# Minibinder designs against the bacterial ribonuclease P protein component

Target sequence: MSTLNFPKSARLLRPAEFKNVFNDPVRFSRNGVIVLARKTASGTARVGLAVAKKHVKRAHERNRIKRLARETFRLHPVRNCGMDCVVLVRHGVAEASNEELRTALNAAWKRLFEQCAAS

Starting binder sequence: DEEEEELWEEEMDDQLDLAMDEFERALRAGDVDAARAVAREHFERAKRHFGSVDAGEALVNMLLSIYRDDLREVLARQ

Co-folded model of the target and the binder:
Amino acid sequence: MSTLNFPKSARLLRPAEFKNVFNDPVRFSRNGVIVLARKTASGTARVGLAVAKKHVKRAHERNRIKRLARETFRLHPVRNCGMDCVVLVRHGVAEASNEELRTALNAAWKRLFEQCAAS
Amino acid sequence: DEEEEELWEEEMDDQLDLAMDEFERALRAGDVDAARAVAREHFERAKRHFGSVDAGEALVNMLLSIYRDDLREVLARQ
């Protein structure tokens, strides 16, 4: 897995970028996945990830969740919306299968895409 | 580079984890003042660790977003 699938321009990497999402965000929460998002003036979406050890104890499981979030985002039309997004998790998320996580994440991306299109 | 970006995410995950344990305990006790103090303490800790007020704010907002419903339930009992 090289750099081709999740470019730097699609990531939230700066403290200010994360902070700005929380200024009156739209919230979606399903099956232990929380996505918060805020419209921006740009033509592309960006994603920041935070997966706390308290909810996902094993490093490989945290990496699995982060990988699935990045992969589903990359493949979804939401990436072409002006949205900045933060992905958080709740207790129990690590028990979900890859298919269950993809389904929850794609439901979140669909909801955000609908919000972007309604502007 | 990617290594620096992954370290940022991991360090933020670690800071959030520290805050969550104490915040969750305060909420289970129904102690909103203790929860507020935990949030303030961890704002300052993240600010110092990352050298950024914005990082402290982001951490506290993530904490509040994760526990939104729990906090609402505690406040409703006040």

All structures and outcomes here are computed predictions that have not been tested experimentally.

## D17S/M62A

D17S/M62A ranked about level with the starting sequence, which remained the working design. Binder Ser17, in helix 1, kept the aspartate's hydrogen bond to the target's Lys54 backbone, and Ala62, in helix 3, still touched target Phe22 and Leu88. Both smaller side chains apparently sufficed.

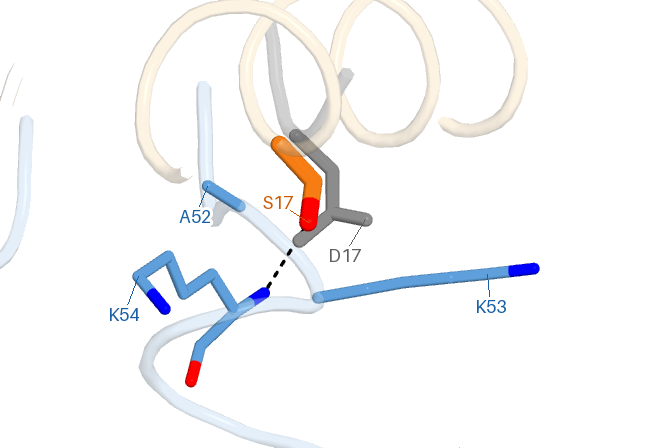
D17S beside target Ala52, Lys53 and Lys54, with the old side chain gray, the new one orange and target residues blue. Each close-up shows one of several predicted models, with close polar atoms joined by dashes; the text counts only contacts that most of the models share.

## D17N/D21L

Predicted affinity was essentially unchanged by D17N/D21L, and the pair was set aside. Binder Asn17 preserved the hydrogen bond to the target's Lys54 backbone, while Leu21 replaced a salt bridge to that lysine with packing. Position 17 again seemed not to need a charge.

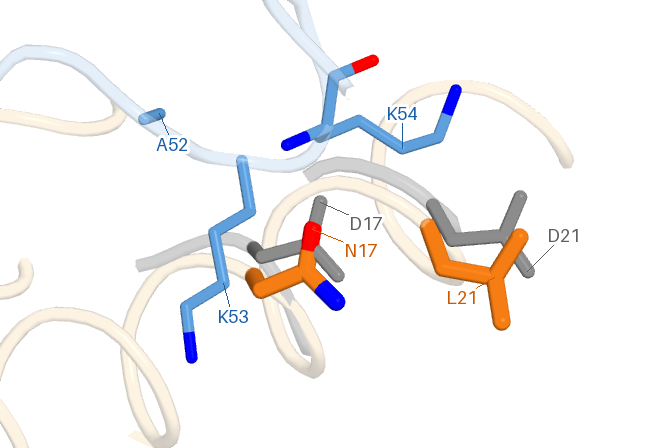
D17N/D21L near target Ala52, Lys53 and Lys54.

## D54A/Y67E

The D54A/Y67E design scored far below the working design. Binder Asp54 had rested against target Pro15 and Ala16 and formed a salt bridge with Lys19, whereas binder Tyr67 only grazed target Lys54 and His55. Losing the bridge may have mattered, but the mutant could not be placed reliably, and neither mutation was tried alone.

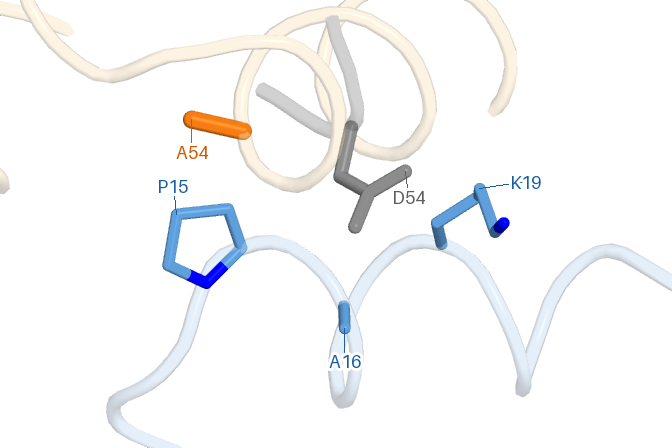
D54A laid onto the earlier design's pose, with target Pro15, Ala16 and Lys19.

## E5Q/A55N

With E5Q/A55N, predicted affinity was much lower. Binder Glu5 had formed salt bridges with target Lys8 and Arg11; neutral Gln5 lay against target Leu12 instead. Binder Asn55 hardly reached target Pro15, where alanine had packed. Either loss could have contributed.

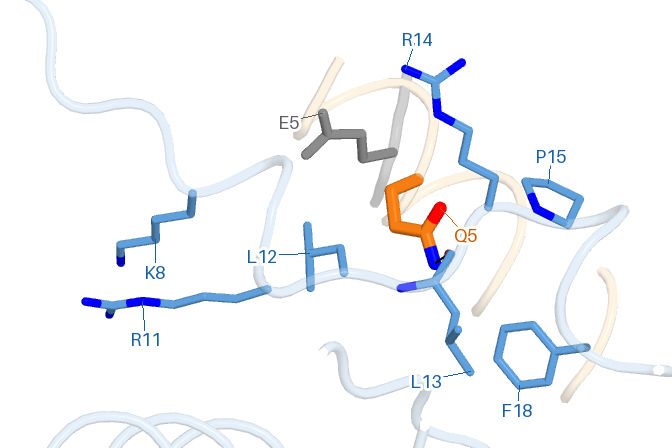
E5Q among target Lys8, Arg11, Leu12 and Leu13.

## D13Q

D13Q made little difference to the ranking and was not kept. Binder Gln13 retained the hydrogen bond to the target's Val51 backbone but gave up the salt bridge to target Lys66, suggesting that this charge pair was dispensable.

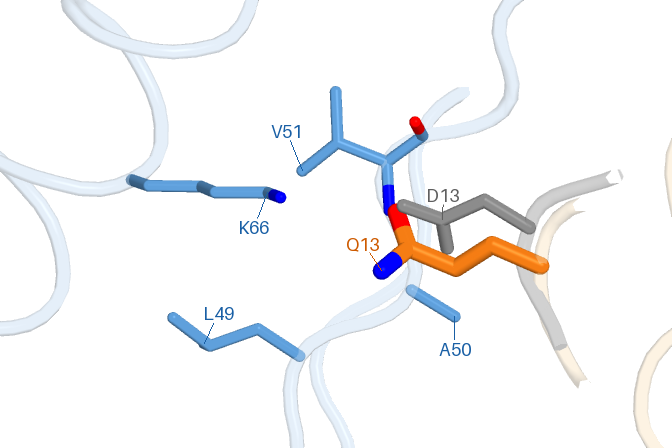
D13Q beside target Ala50, Val51 and Lys66.

## D13V

D13V was predicted to destabilize the complex. Binder Val13 packed against target Ala50 and Ala52, the bonds to Val51 and Lys66 disappeared, and the binder shifted. Since glutamine had been tolerated, the likelier problem was that valine's side chain cannot form a hydrogen bond.

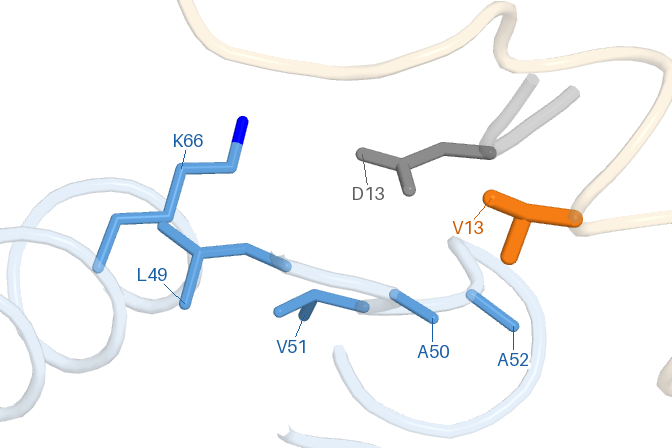
D13V with target Ala50, Val51, Ala52 and Lys66.

## R68L

The R68L design roughly tied with the working design, which stayed in place. Binder Leu68 kept the contact with target Arg27 while removing a positive charge beside it. That apparent repulsion probably cost little.

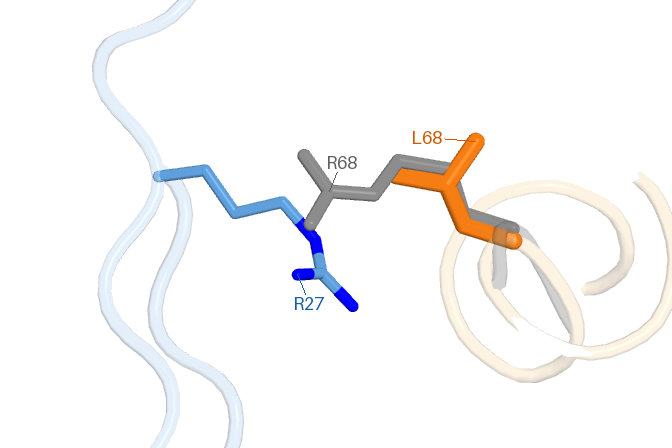
R68L next to target Arg27.

## A55P

A55P ranked lower than the working design. Binder Pro55 still met target Pro15, but binder Ser52 lost its contact there, and neighboring Asp54 stopped packing against target Lys19. A residue bulkier than alanine may disturb how the start of helix 3 sits.

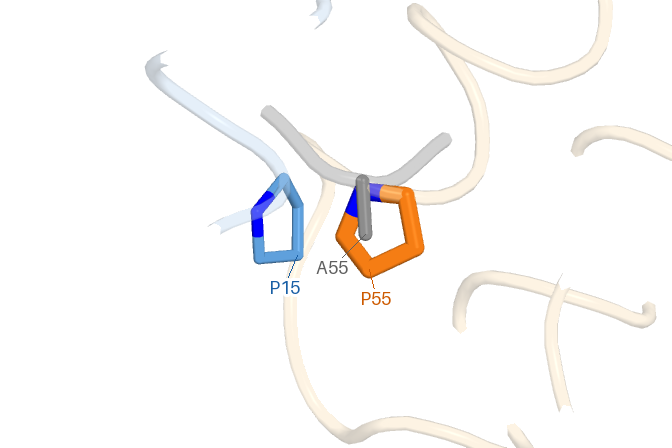
A55P against target Pro15.

## M20W/R68Y

M20W/R68Y left predicted affinity about where it was and was not adopted. Binder Trp20 touched target Ala52, Lys54 and His55, just as methionine had, and binder Tyr68 stayed against target Arg27. Neither aromatic side chain found a new partner.

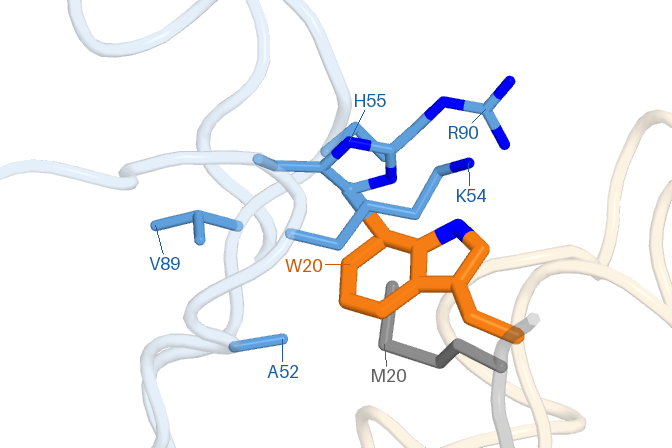
M20W near target Ala52, Lys54 and His55.

## N61E

N61E was predicted to stabilize the complex and entered the working design. Binder Glu61 lay against target Phe22 as asparagine had, so its own contacts did not explain the gain. Elsewhere, salt bridges appeared from binder Glu57 to target Lys19 and from binder Asp70 to target Arg90, so the benefit may have been indirect.

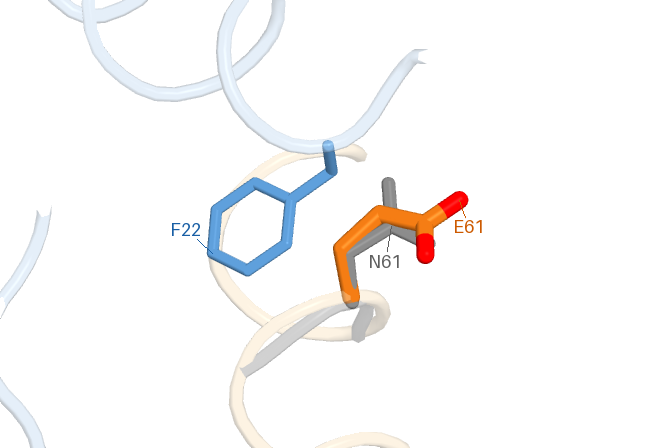
N61E beside target Phe22.

## D17S/M62L

Against the new working design, D17S/M62L scored about the same and was dropped. Binder Leu62 preserved the hydrophobic contacts with target Phe22 and Leu88. This time binder Ser17 only brushed target Lys53 and Lys54, while binder Asp13 moved its hydrogen bond from the target's Val51 backbone to that of Lys53, perhaps compensating.

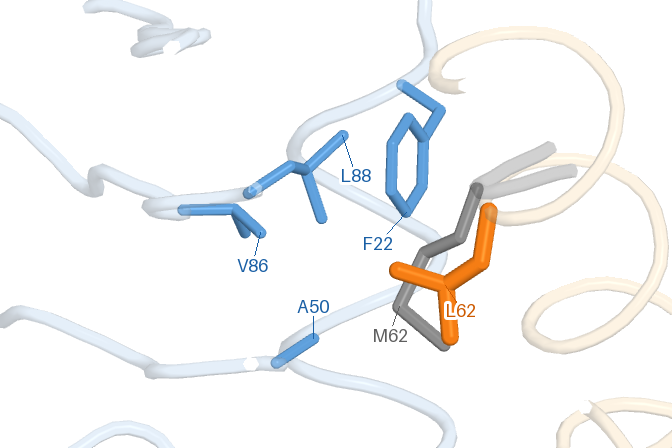
M62L among target Phe22, Ala50, Val86 and Leu88.

## E5R/E61N

Predicted affinity was lower for E5R/E61N. Binder Arg5 put a positive charge beside target Arg11, where glutamate had made a salt bridge. Repulsion was plausible, but restoring binder Asn61, still against target Phe22, also undid the earlier gain and could alone account for the decline.

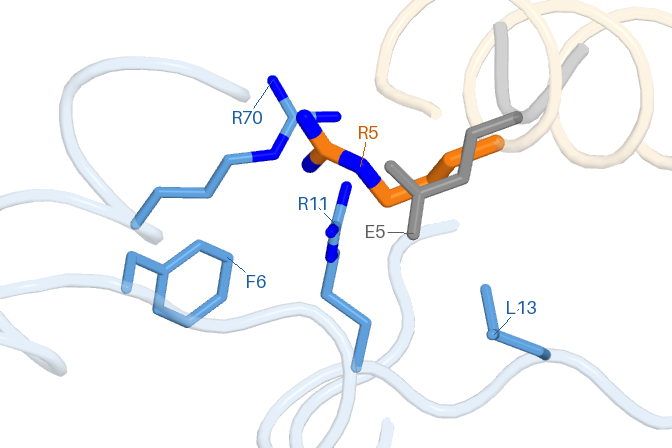
E5R near target Arg11 and Leu13.

## E61N/M62L

E61N/M62L scored below the working design. Binder Leu62 reached target Ala50 as well as Phe22 and Leu88, but binder Ala58 lost contact with target Phe18 and Lys19. Because leucine had been tolerated alongside D17S, the return to Asn61 was the likelier cause.

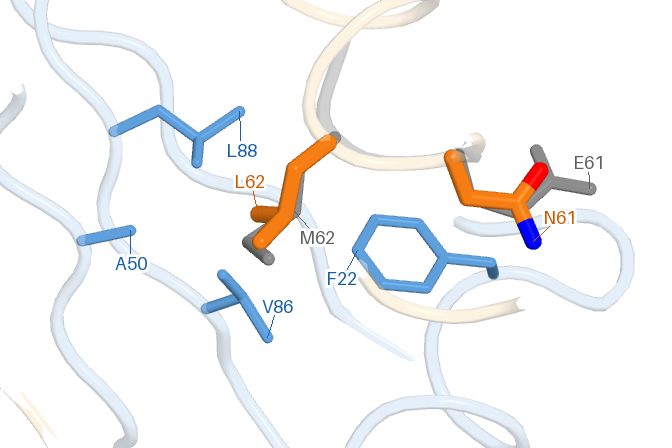
E61N/M62L with target Phe22, Ala50, Val86 and Leu88.

## R28K/S65F

Together, R28K/S65F were predicted to destabilize the complex. Binder position 28 had no lasting target contact with either side chain. Binder Phe65 spread across target Phe22, Pro25, Arg27 and Leu36, but Ser65's backbone hydrogen bond to Arg27 was lost. The bulky ring may have displaced that bond, although S65F was not tested alone.

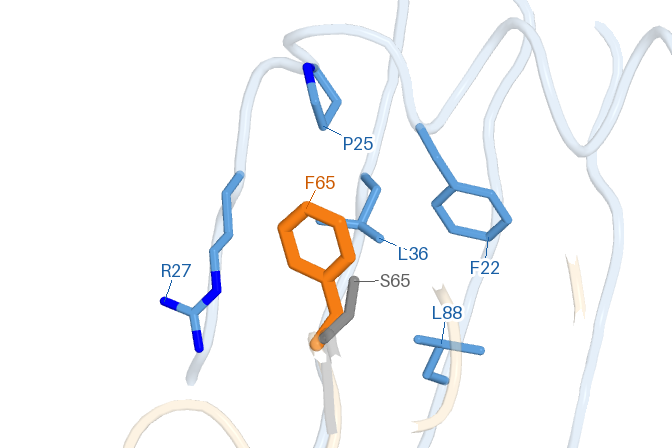
S65F among target Phe22, Pro25, Arg27 and Leu36.

## A55V/E61Y

The A55V/E61Y design ranked far lower. Binder Val55 remained on target Pro15, and binder Tyr61 touched target Lys19 in addition to Phe22. As with every replacement of Ala55, binder Ser52 came away from target Pro15. This was consistent with crowding, though replacing Glu61 may also have contributed.

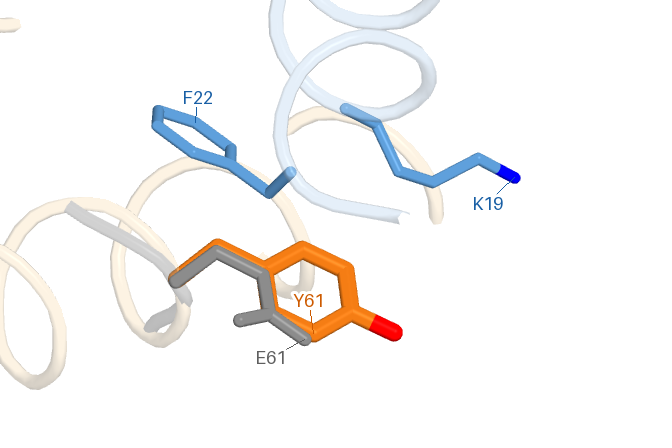
E61Y beside target Lys19 and Phe22.

## E9H

E9H lowered predicted affinity. Binder Glu9 had bridged target Lys66 and Arg70; histidine instead hydrogen-bonded to the target's Leu12 backbone and touched Leu13 and Phe18. An acid seemed better suited to this basic patch, although the same bridges had vanished without penalty in D13Q and D17N/D21L.

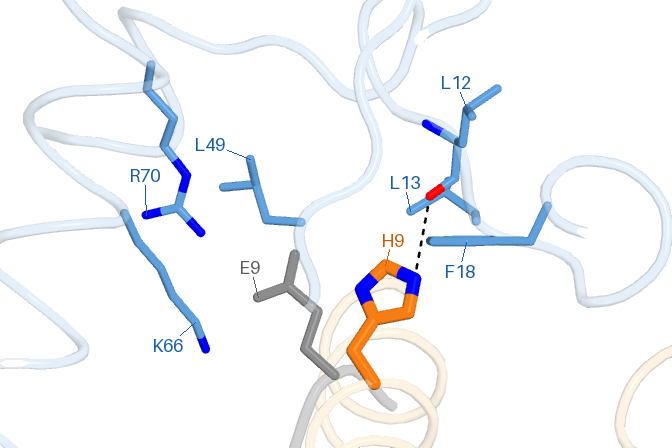
E9H with target Leu12, Leu13, Phe18, Lys66 and Arg70.

## W8F/D14E

W8F/D14E scored above the working design, and both mutations were carried forward. Binder Phe8 kept tryptophan's contacts with target Leu13, Pro15 and Phe18 and added Arg14. Binder Glu14 lost aspartate's salt bridge to target Lys53 and found no steady partner. The smaller ring may have fitted better, but the two effects were not separated.

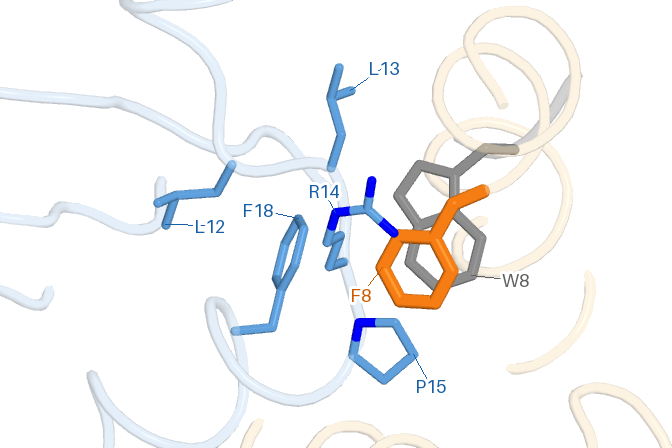
W8F against target Leu13, Arg14, Pro15 and Phe18.

## M20A/D21E

Predicted affinity was higher with M20A/D21E, which joined the working design. Binder Ala20 touched only target Lys54, giving up Ala52 and His55, while binder Glu21 maintained the salt bridge to that lysine. Binder Leu16 gained packing against target Ala50, and binder Glu24 a hydrogen bond to target His91. The pair may have let helix 1 settle more favorably.

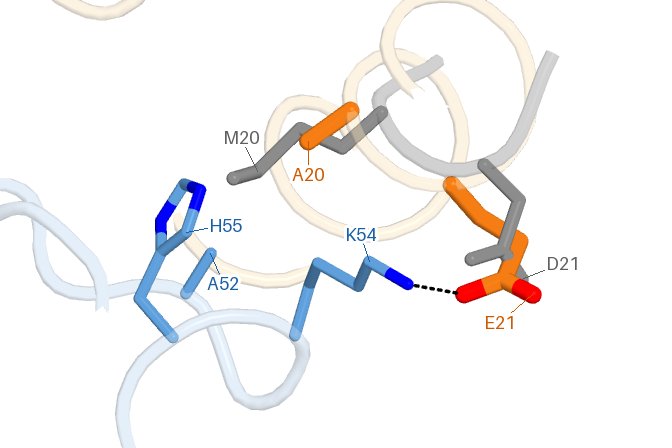
M20A/D21E near target Ala52, Lys54 and His55.

## E5L/E61F

E5L/E61F produced no clear change in rank and was not retained. Binder Leu5 stayed on target Leu13 without the salt bridge to Lys8, and binder Phe61 kept the contact with target Phe22. Hydrophobic packing may have substituted for the acids, or opposing effects may have cancelled.

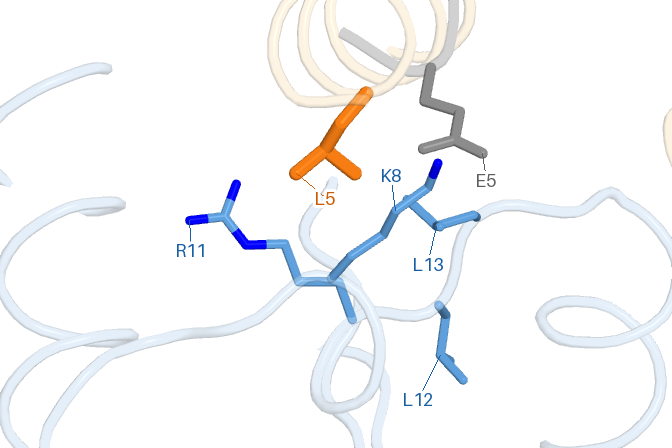
E5L beside target Lys8, Arg11, Leu12 and Leu13.

## W8F/D14E/M20A/D21E/N61E

The best design overall combined these five mutations and ranked far higher than the starting one, with a confidently predicted interface.

Final sequence: DEEEEELFEEEMDEQLDLAAEEFERALRAGDVDAARAVAREHFERAKRHFGSVDAGEALVEMLLSIYRDDLREVLARQ

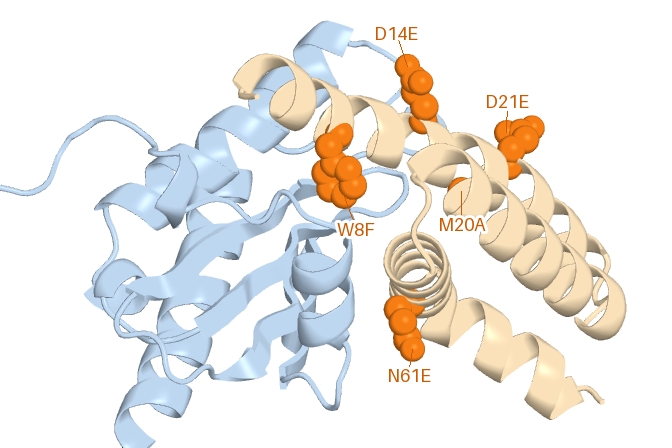
The final complex, with the target pale blue, the binder pale orange and the mutated side chains as orange spheres.

## What this target wants from a binder

Along binder helix 1, the predictions favored an aromatic residue at position 8 against target Leu13, Pro15 and Phe18, an acid at 9 facing target Lys66 and Arg70, and a side chain at 13 able to hydrogen-bond to the target backbone. Phe8 was favored together with Glu14, and Ala20 together with Glu21 beside target Lys54. Binder position 17 accepted small polar residues, charged or not.

Along helix 3, they favored alanine at 55 against target Pro15, and glutamate over asparagine at 61, although phenylalanine was tolerated there alongside E5L. Binder position 62 accepted nonpolar side chains of several sizes against target Phe22 and Leu88, and position 68 was permissive. Binder Asp54 and Ser65 appeared worth keeping, on evidence from paired mutations only.

The predictions argued against valine at 13, histidine at 9 and proline at 55, and less certainly against other larger residues at 55 or a bulky ring at 65. Touching more of the target did not by itself raise predicted affinity.